# Tuning a minibinder against an Acidovorax DUF2190 protein

The target is a DUF2190 domain-containing protein from an unclassified Acidovorax, possibly just one domain of it: MALKQATRGAQPVMSAEFDFSFNDTMKDVNGVTKTFGSVYTDAGVFEVINLPLGAVVIGGDLIVEEQGVGPTAYTAAVGTSGSASAFLAATTLLSAAGTRVALTGLGLAATDGKNVRVTIASTVANATAGKFRLRLEYVIDGRVTEVNPN

The starting binder has 92 residues: GGSSMSNAEYMERQMEKIMREFETRMRENAGDSSKAKRVMEEFVEEMEDLYTEVMEEAGPDGDSDEVQEIFMRYLSRFQKAYEEFMKEAARS

The target site combines strands carrying small alanine and threonine side chains with loops around Thr41, Ser85, Ala90 and Val124. Every structure and binding verdict here comes from prediction, not measurement.

Each trial alters the best binder so far, called the parent. The starting design has no reliable placement on the target, so its contacts are unknown.

## Trial 1

Problem: Binder methionine 72, in helix 3, goes to phenylalanine. Would you keep the swap or drop it?

Solution: Either way; predicted binding barely shifts, so the parent stays. The new ring does settle against target Ala77, Ala90, Thr119 and Ala121, without a clear benefit.

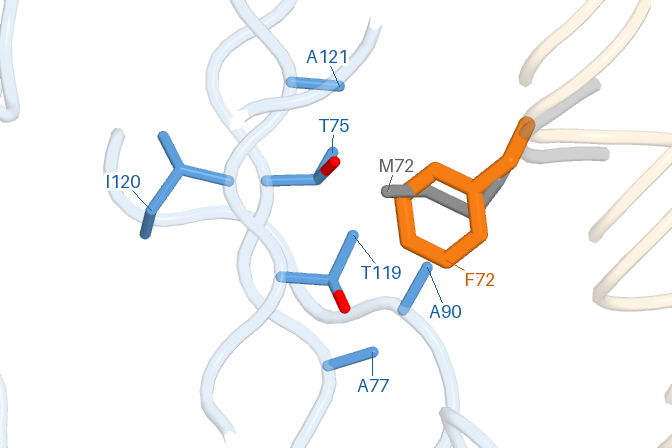
Methionine 72 (old, gray) to phenylalanine (new, orange), with target residues in blue, including Ala77, Ala90, Thr119 and Ala121. These views use one predicted model apiece and draw its polar contacts as dashes; the text follows the consensus of the predictions, so the two can differ.

## Trial 2

Problem: Give a verdict on binder lysine 37 to arginine, in helix 2: tighter, looser or the same?

Solution: About the same, as predicted, and the parent stays. Arg37 rests against target Val124. Both side chains are long and positive, which may explain the tie.

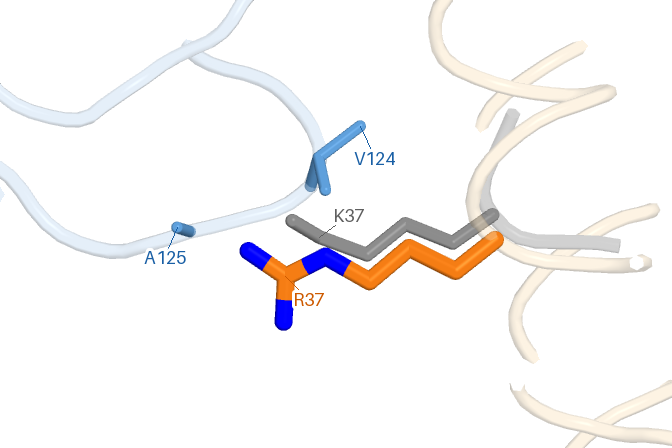
Lysine 37 to arginine, with target Val124 and Ala125.

## Trial 3

Problem: What happens to binding when binder glutamate 41, in helix 2, goes to valine?

Solution: It is predicted to go down. The placement remains uncertain, so contacts offer no explanation, though valine gives up both length and charge.

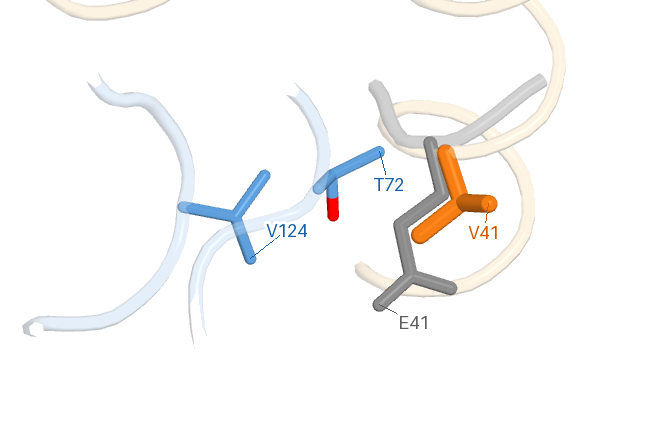
Glutamate 41 to valine, with target Thr72 and Val124.

## Trial 4

Problem: Suppose binder serine 76, in helix 3, goes to glutamate. Would that be an upgrade?

Solution: No, a predicted downgrade. No dependable pose emerges, but a larger, charged side chain may be hard to accommodate here.

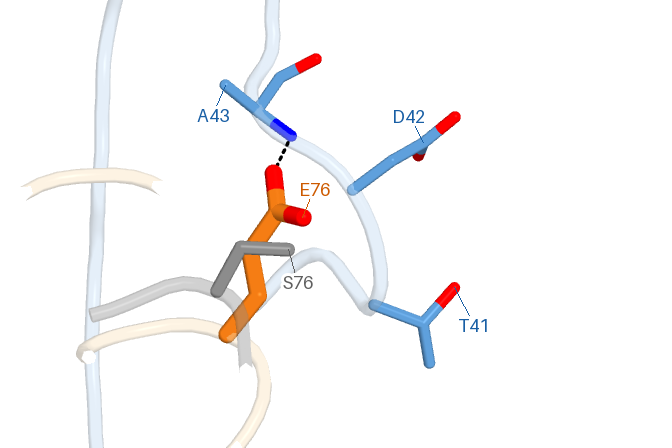
Serine 76 to glutamate, with target Thr41, Asp42 and Ala43.

## Trial 5

Problem: Binder tyrosine 51 goes to tryptophan in helix 2, and glutamate 83 to arginine in helix 3. Keep or drop the pair?

Solution: Drop it; predicted binding suffers. The pose is still unsettled, and the effects of the bigger ring and the reversed charge cannot be separated.

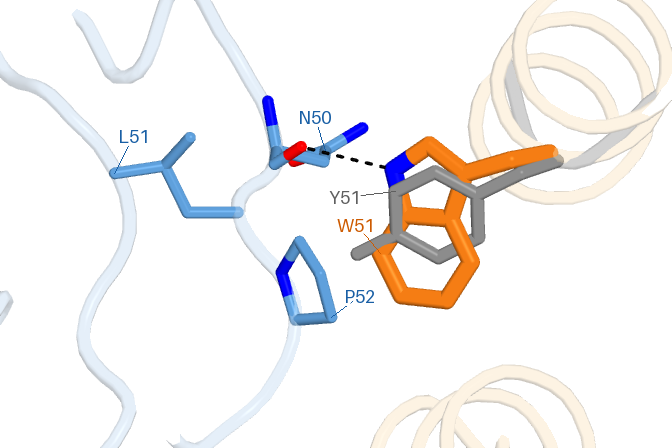
Tyrosine 51 to tryptophan, with the old binder overlaid on the new pose and target Asn50, Leu51 and Pro52.

## Trial 6

Problem: In the binder's helix 3, leucine 75 goes to phenylalanine and glutamate 83 to tyrosine. Tighter, looser or the same?

Solution: Much the same in the prediction, so the parent stays. The added rings bring no trustworthy placement.

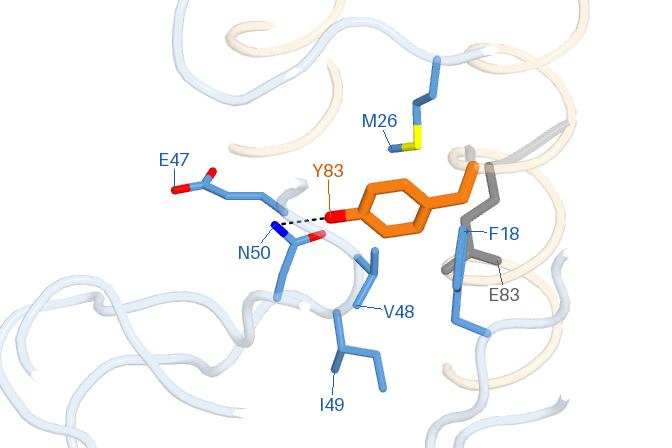
Glutamate 83 to tyrosine, with the old binder overlaid on the new pose and target residues including Phe18, Met26 and Val48.

## Trial 7

Problem: What happens to binding with binder tyrosine 51 to arginine alone?

Solution: Predicted binding falls, again without a reliable pose. Both variants lacking Tyr51 have fared worse, hinting that tyrosine suits this position, though only this trial isolates it.

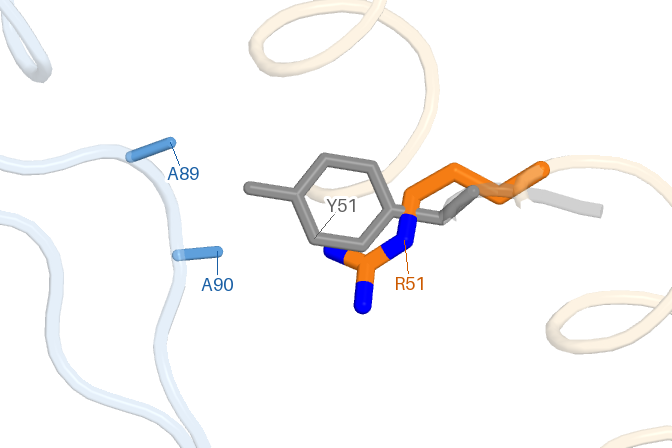
Tyrosine 51 to arginine, with target Ala89 and Ala90.

## Trial 8

Problem: Suppose binder phenylalanine 71, in helix 3, goes to glutamate. Is that an upgrade?

Solution: No, it is computed to be a downgrade. The pose stays uncertain; losing the ring or adding a charge could be responsible.

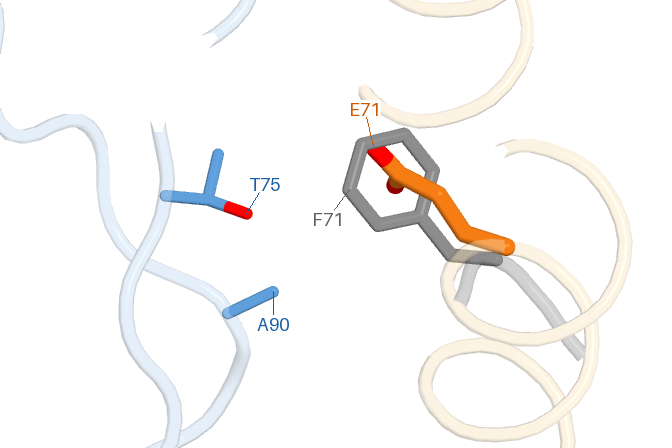
Phenylalanine 71 to glutamate, with target Thr75 and Ala90.

## Trial 9

Problem: Binder phenylalanine 71 goes to leucine. Would you keep it or drop it?

Solution: Drop it; modelled binding weakens, with no firm placement. Leucine is hydrophobic too, so that property alone seems insufficient. A flat ring may matter.

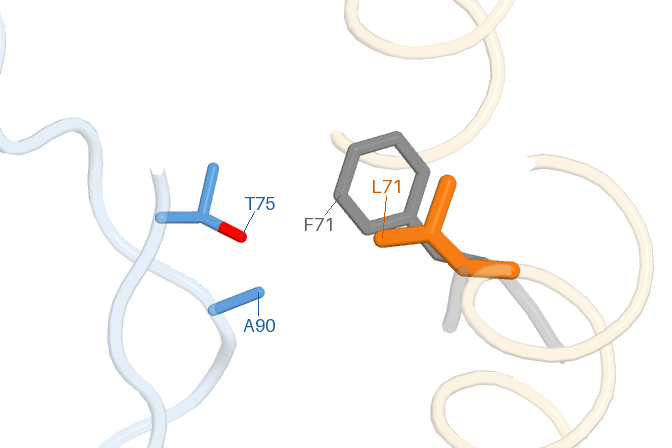
Phenylalanine 71 to leucine, with target Thr75 and Ala90.

## Trial 10

Problem: Give a verdict on binder leucine 75 to phenylalanine by itself: tighter, looser or the same?

Solution: Looser, by prediction. Tyr83 may have offset this cost in trial 6, but neither variant has a pose dependable enough to show how.

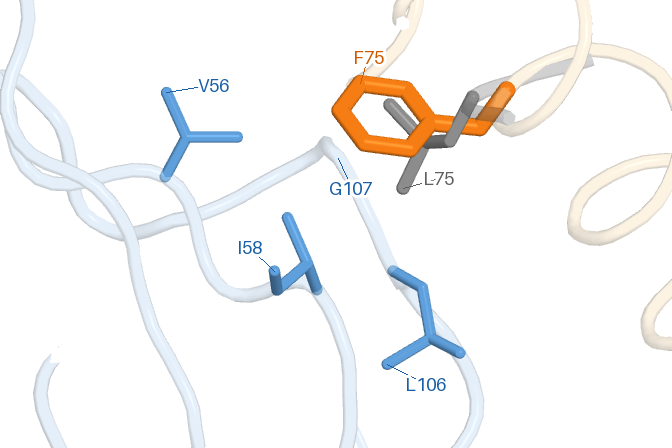
Leucine 75 to phenylalanine, with the old binder overlaid on the new pose and target Val56, Ile58, Leu106 and Gly107.

## Trial 11

Problem: What happens to binding when binder phenylalanine 71 goes to histidine?

Solution: It is predicted to go up, and this variant becomes the parent. The binder now has a defined pose, with His71 grazing target Thr75 and Ala90. Unlike glutamate and leucine, histidine retains a flat ring, and it is smaller and more polar than phenylalanine. That may suit a spot beside a threonine, though such light contact explains little.

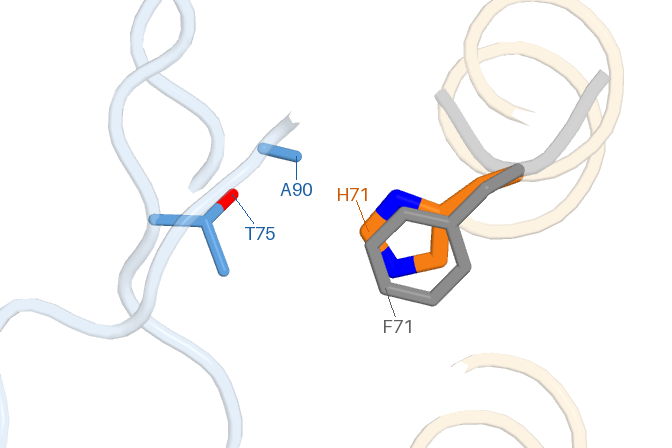
Phenylalanine 71 to histidine, with target Thr75 and Ala90.

## Trial 12

Problem: In the new parent, binder Met72 lies against target Ala43, Thr119 and Ala121. Would methionine 72 to phenylalanine be an upgrade here?

Solution: Yes, a large predicted upgrade, and the new parent. Phe72 keeps those contacts and also reaches target Ala77 and Ala90. A broad, rigid ring probably covers this patch of small side chains better than methionine can. The same swap made little difference in trial 1, so its value appears to depend on His71.

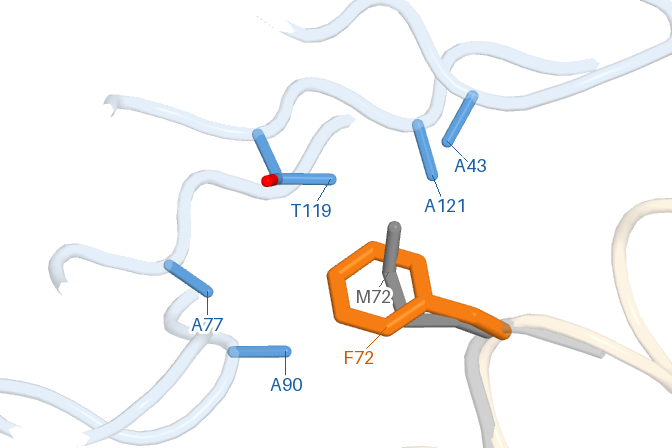
Methionine 72 to phenylalanine, with target Ala43, Ala77, Ala90, Thr119 and Ala121.

## Trial 13

Problem: Binder Glu45, in helix 2, just brushes target Thr72. Keep or drop glutamate 45 to glutamine?

Solution: Either way; predicted binding holds about level, and the parent stays. Gln45 brushes the same threonine, while binder Glu41 loses its contact there. The charge at this peripheral position seems to matter little.

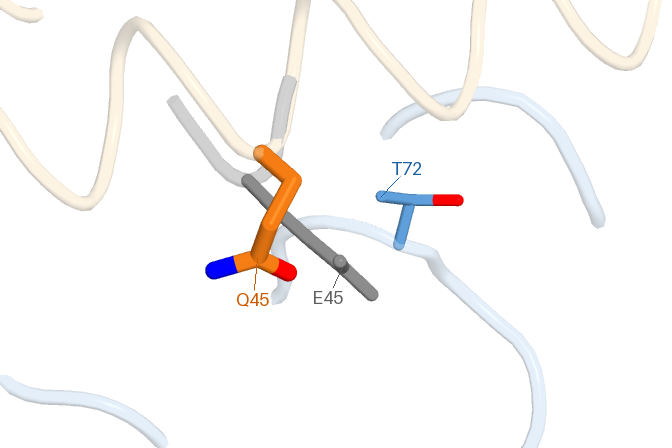
Glutamate 45 to glutamine, with target Thr72.

## Trial 14

Problem: Binder Met40, in helix 2, leans on target Val124. Is methionine 40 to leucine tighter, looser or the same?

Solution: Looser, the prediction says. Leu40 still meets Val124. Elsewhere, binder Leu75 gains contact with target Ala73 and binder Lys80 forms a salt bridge with target Asp42, while binder Glu41 leaves target Thr72. Branched leucine may shift how the helices sit, and the added contacts evidently do not compensate.

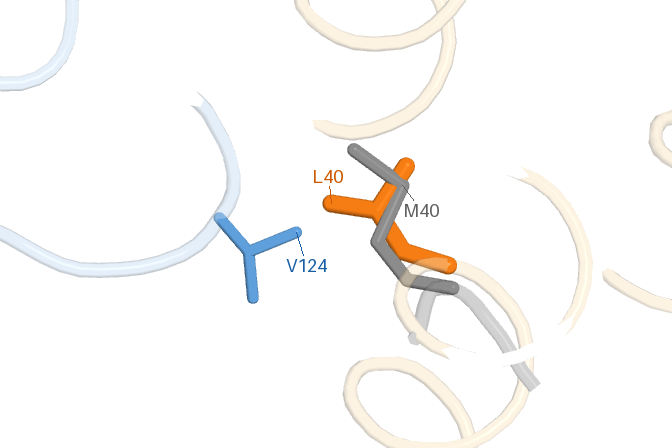
Methionine 40 to leucine, with target Val124.

## Trial 15

Problem: Binder Glu41 now rests on target Thr72. What happens to binding with glutamate 41 to asparagine?

Solution: Predicted binding drops sharply. Asn41 keeps the contact and even adds a hydrogen bond to Thr72, so contacts do not explain the loss. Like valine earlier, asparagine is shorter, uncharged and less inclined to form a helix, any of which might matter.

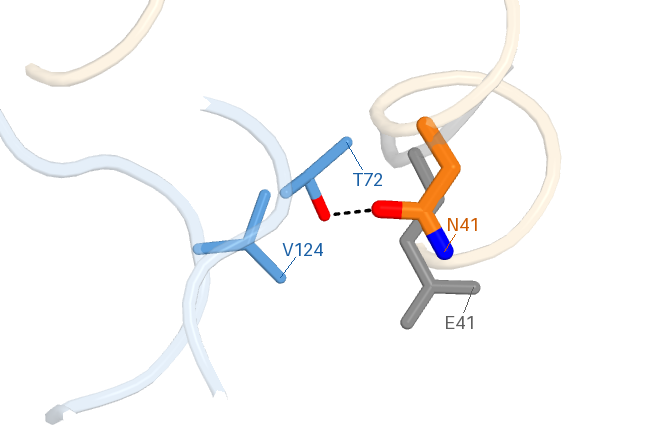
Glutamate 41 to asparagine, with target Thr72 and Val124.

## Trial 16

Problem: Suppose binder methionine 40, which touches target Val124, goes to glutamine. Would that be an upgrade?

Solution: No, a steep predicted downgrade, and the pose becomes unreliable. Glutamine has similar length but a polar tip, probably a poor partner for valine. With the leucine result, this suggests a need for a side chain both hydrophobic and unbranched.

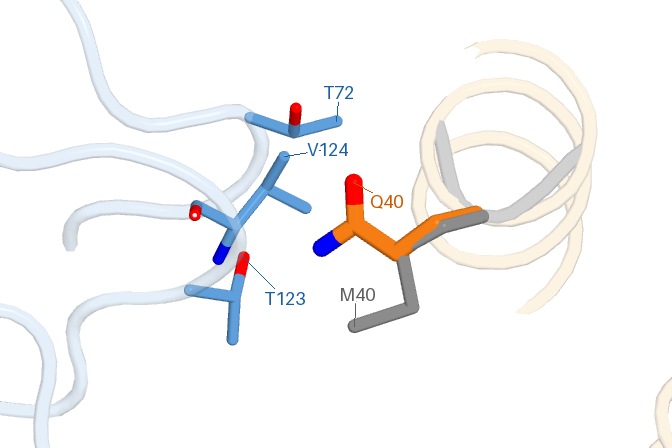
Methionine 40 to glutamine, with the variant overlaid on the earlier pose and target Thr72, Thr123 and Val124.

## Trial 17

Problem: Binder glycine 2 goes to asparagine, and glutamine 68 to asparagine. Gly2 sits in a loop without lasting target contact. Gln68, in helix 3, touches target Ser85 and Ala89 and hydrogen-bonds to the Ala90 backbone. Keep or drop the pair?

Solution: Keep it; predicted binding improves, giving a new parent. Asn2 has no lasting contact either, and Asn68 preserves glutamine's interactions. Binder His71 now sits properly against target Thr75 and Ala90. The shorter amide at 68 might draw the helix closer, but neither swap is tested alone, so neither can take the credit.

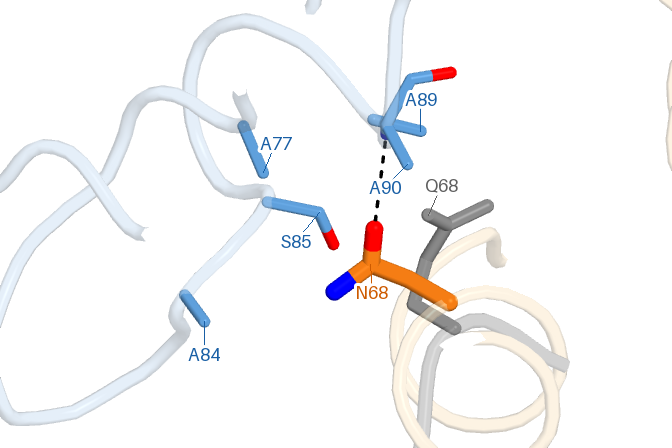
Glutamine 68 to asparagine, with target Ala77, Ala84, Ser85, Ala89 and Ala90.

## Trial 18

Problem: Binder Glu41 still lies against target Thr72. Give a verdict on glutamate 41 to alanine: tighter, looser or the same?

Solution: Far looser, as modelled. Ala41 still touches Thr72, but binder Tyr82 loses contact with target Val124. Alanine favors helices, so helix preference alone cannot explain this position. Glutamate's length or charge, missing from every replacement tried, is the likelier factor.

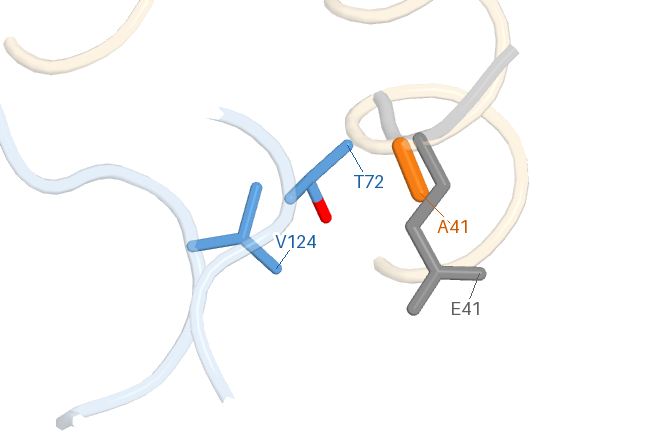
Glutamate 41 to alanine, with target Thr72 and Val124.

## The best design

The best design comes from trial 17 and carries Asn2, Asn68, His71 and Phe72. It is predicted to bind far better than the start, with a confidently modelled interface.

Its sequence is: GNSSMSNAEYMERQMEKIMREFETRMRENAGDSSKAKRVMEEFVEEMEDLYTEVMEEAGPDGDSDEVNEIHFRYLSRFQKAYEEFMKEAARS

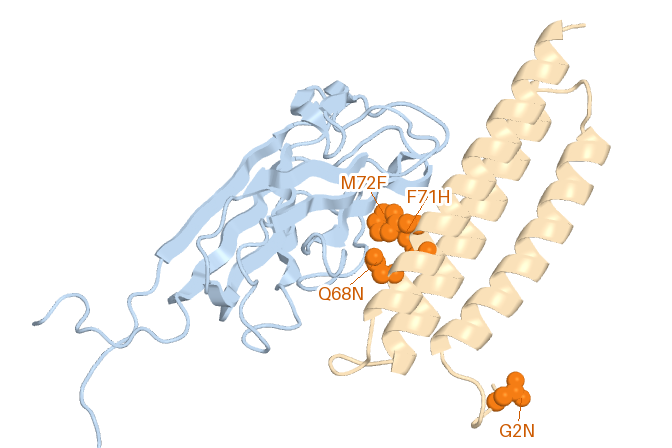
The final complex, with the target pale blue, the binder pale orange and side chains that differ from the start as orange spheres.

## What this target wants

The predictions favor a pair of rings on the binder's helix 3: Phe72 spread across target Ala43, Ala77, Ala90, Thr119 and Ala121, and the more polar His71 against target Thr75 and Ala90.

Polar groups surround them. Binder Asn68 and Tyr51 hydrogen-bond to the target's Ala90 backbone, and binder Asp65 to target Ser83 and Ser85. Binder Ser76 bonds to target Thr41 and Asp42, binder Glu83 to target Thr41, and binder Gln79 to the target's Val124 backbone. Asp65 and Gln79 remain untested.

Helix 2 does best with unbranched, hydrophobic Met40 on target Val124 and long, charged Glu41 on target Thr72. Binder positions 37 and 45 tolerate the conservative swaps tried.

The predictions argue against shorter, neutral residues at binder position 41, leucine or glutamine at 40, arginine at 51, and leucine or glutamate at 71. They also disfavor phenylalanine alone at 75, where leucine meets target Ala73 and Thr123, and glutamate at 76, which would probably face the like charge of target Asp42.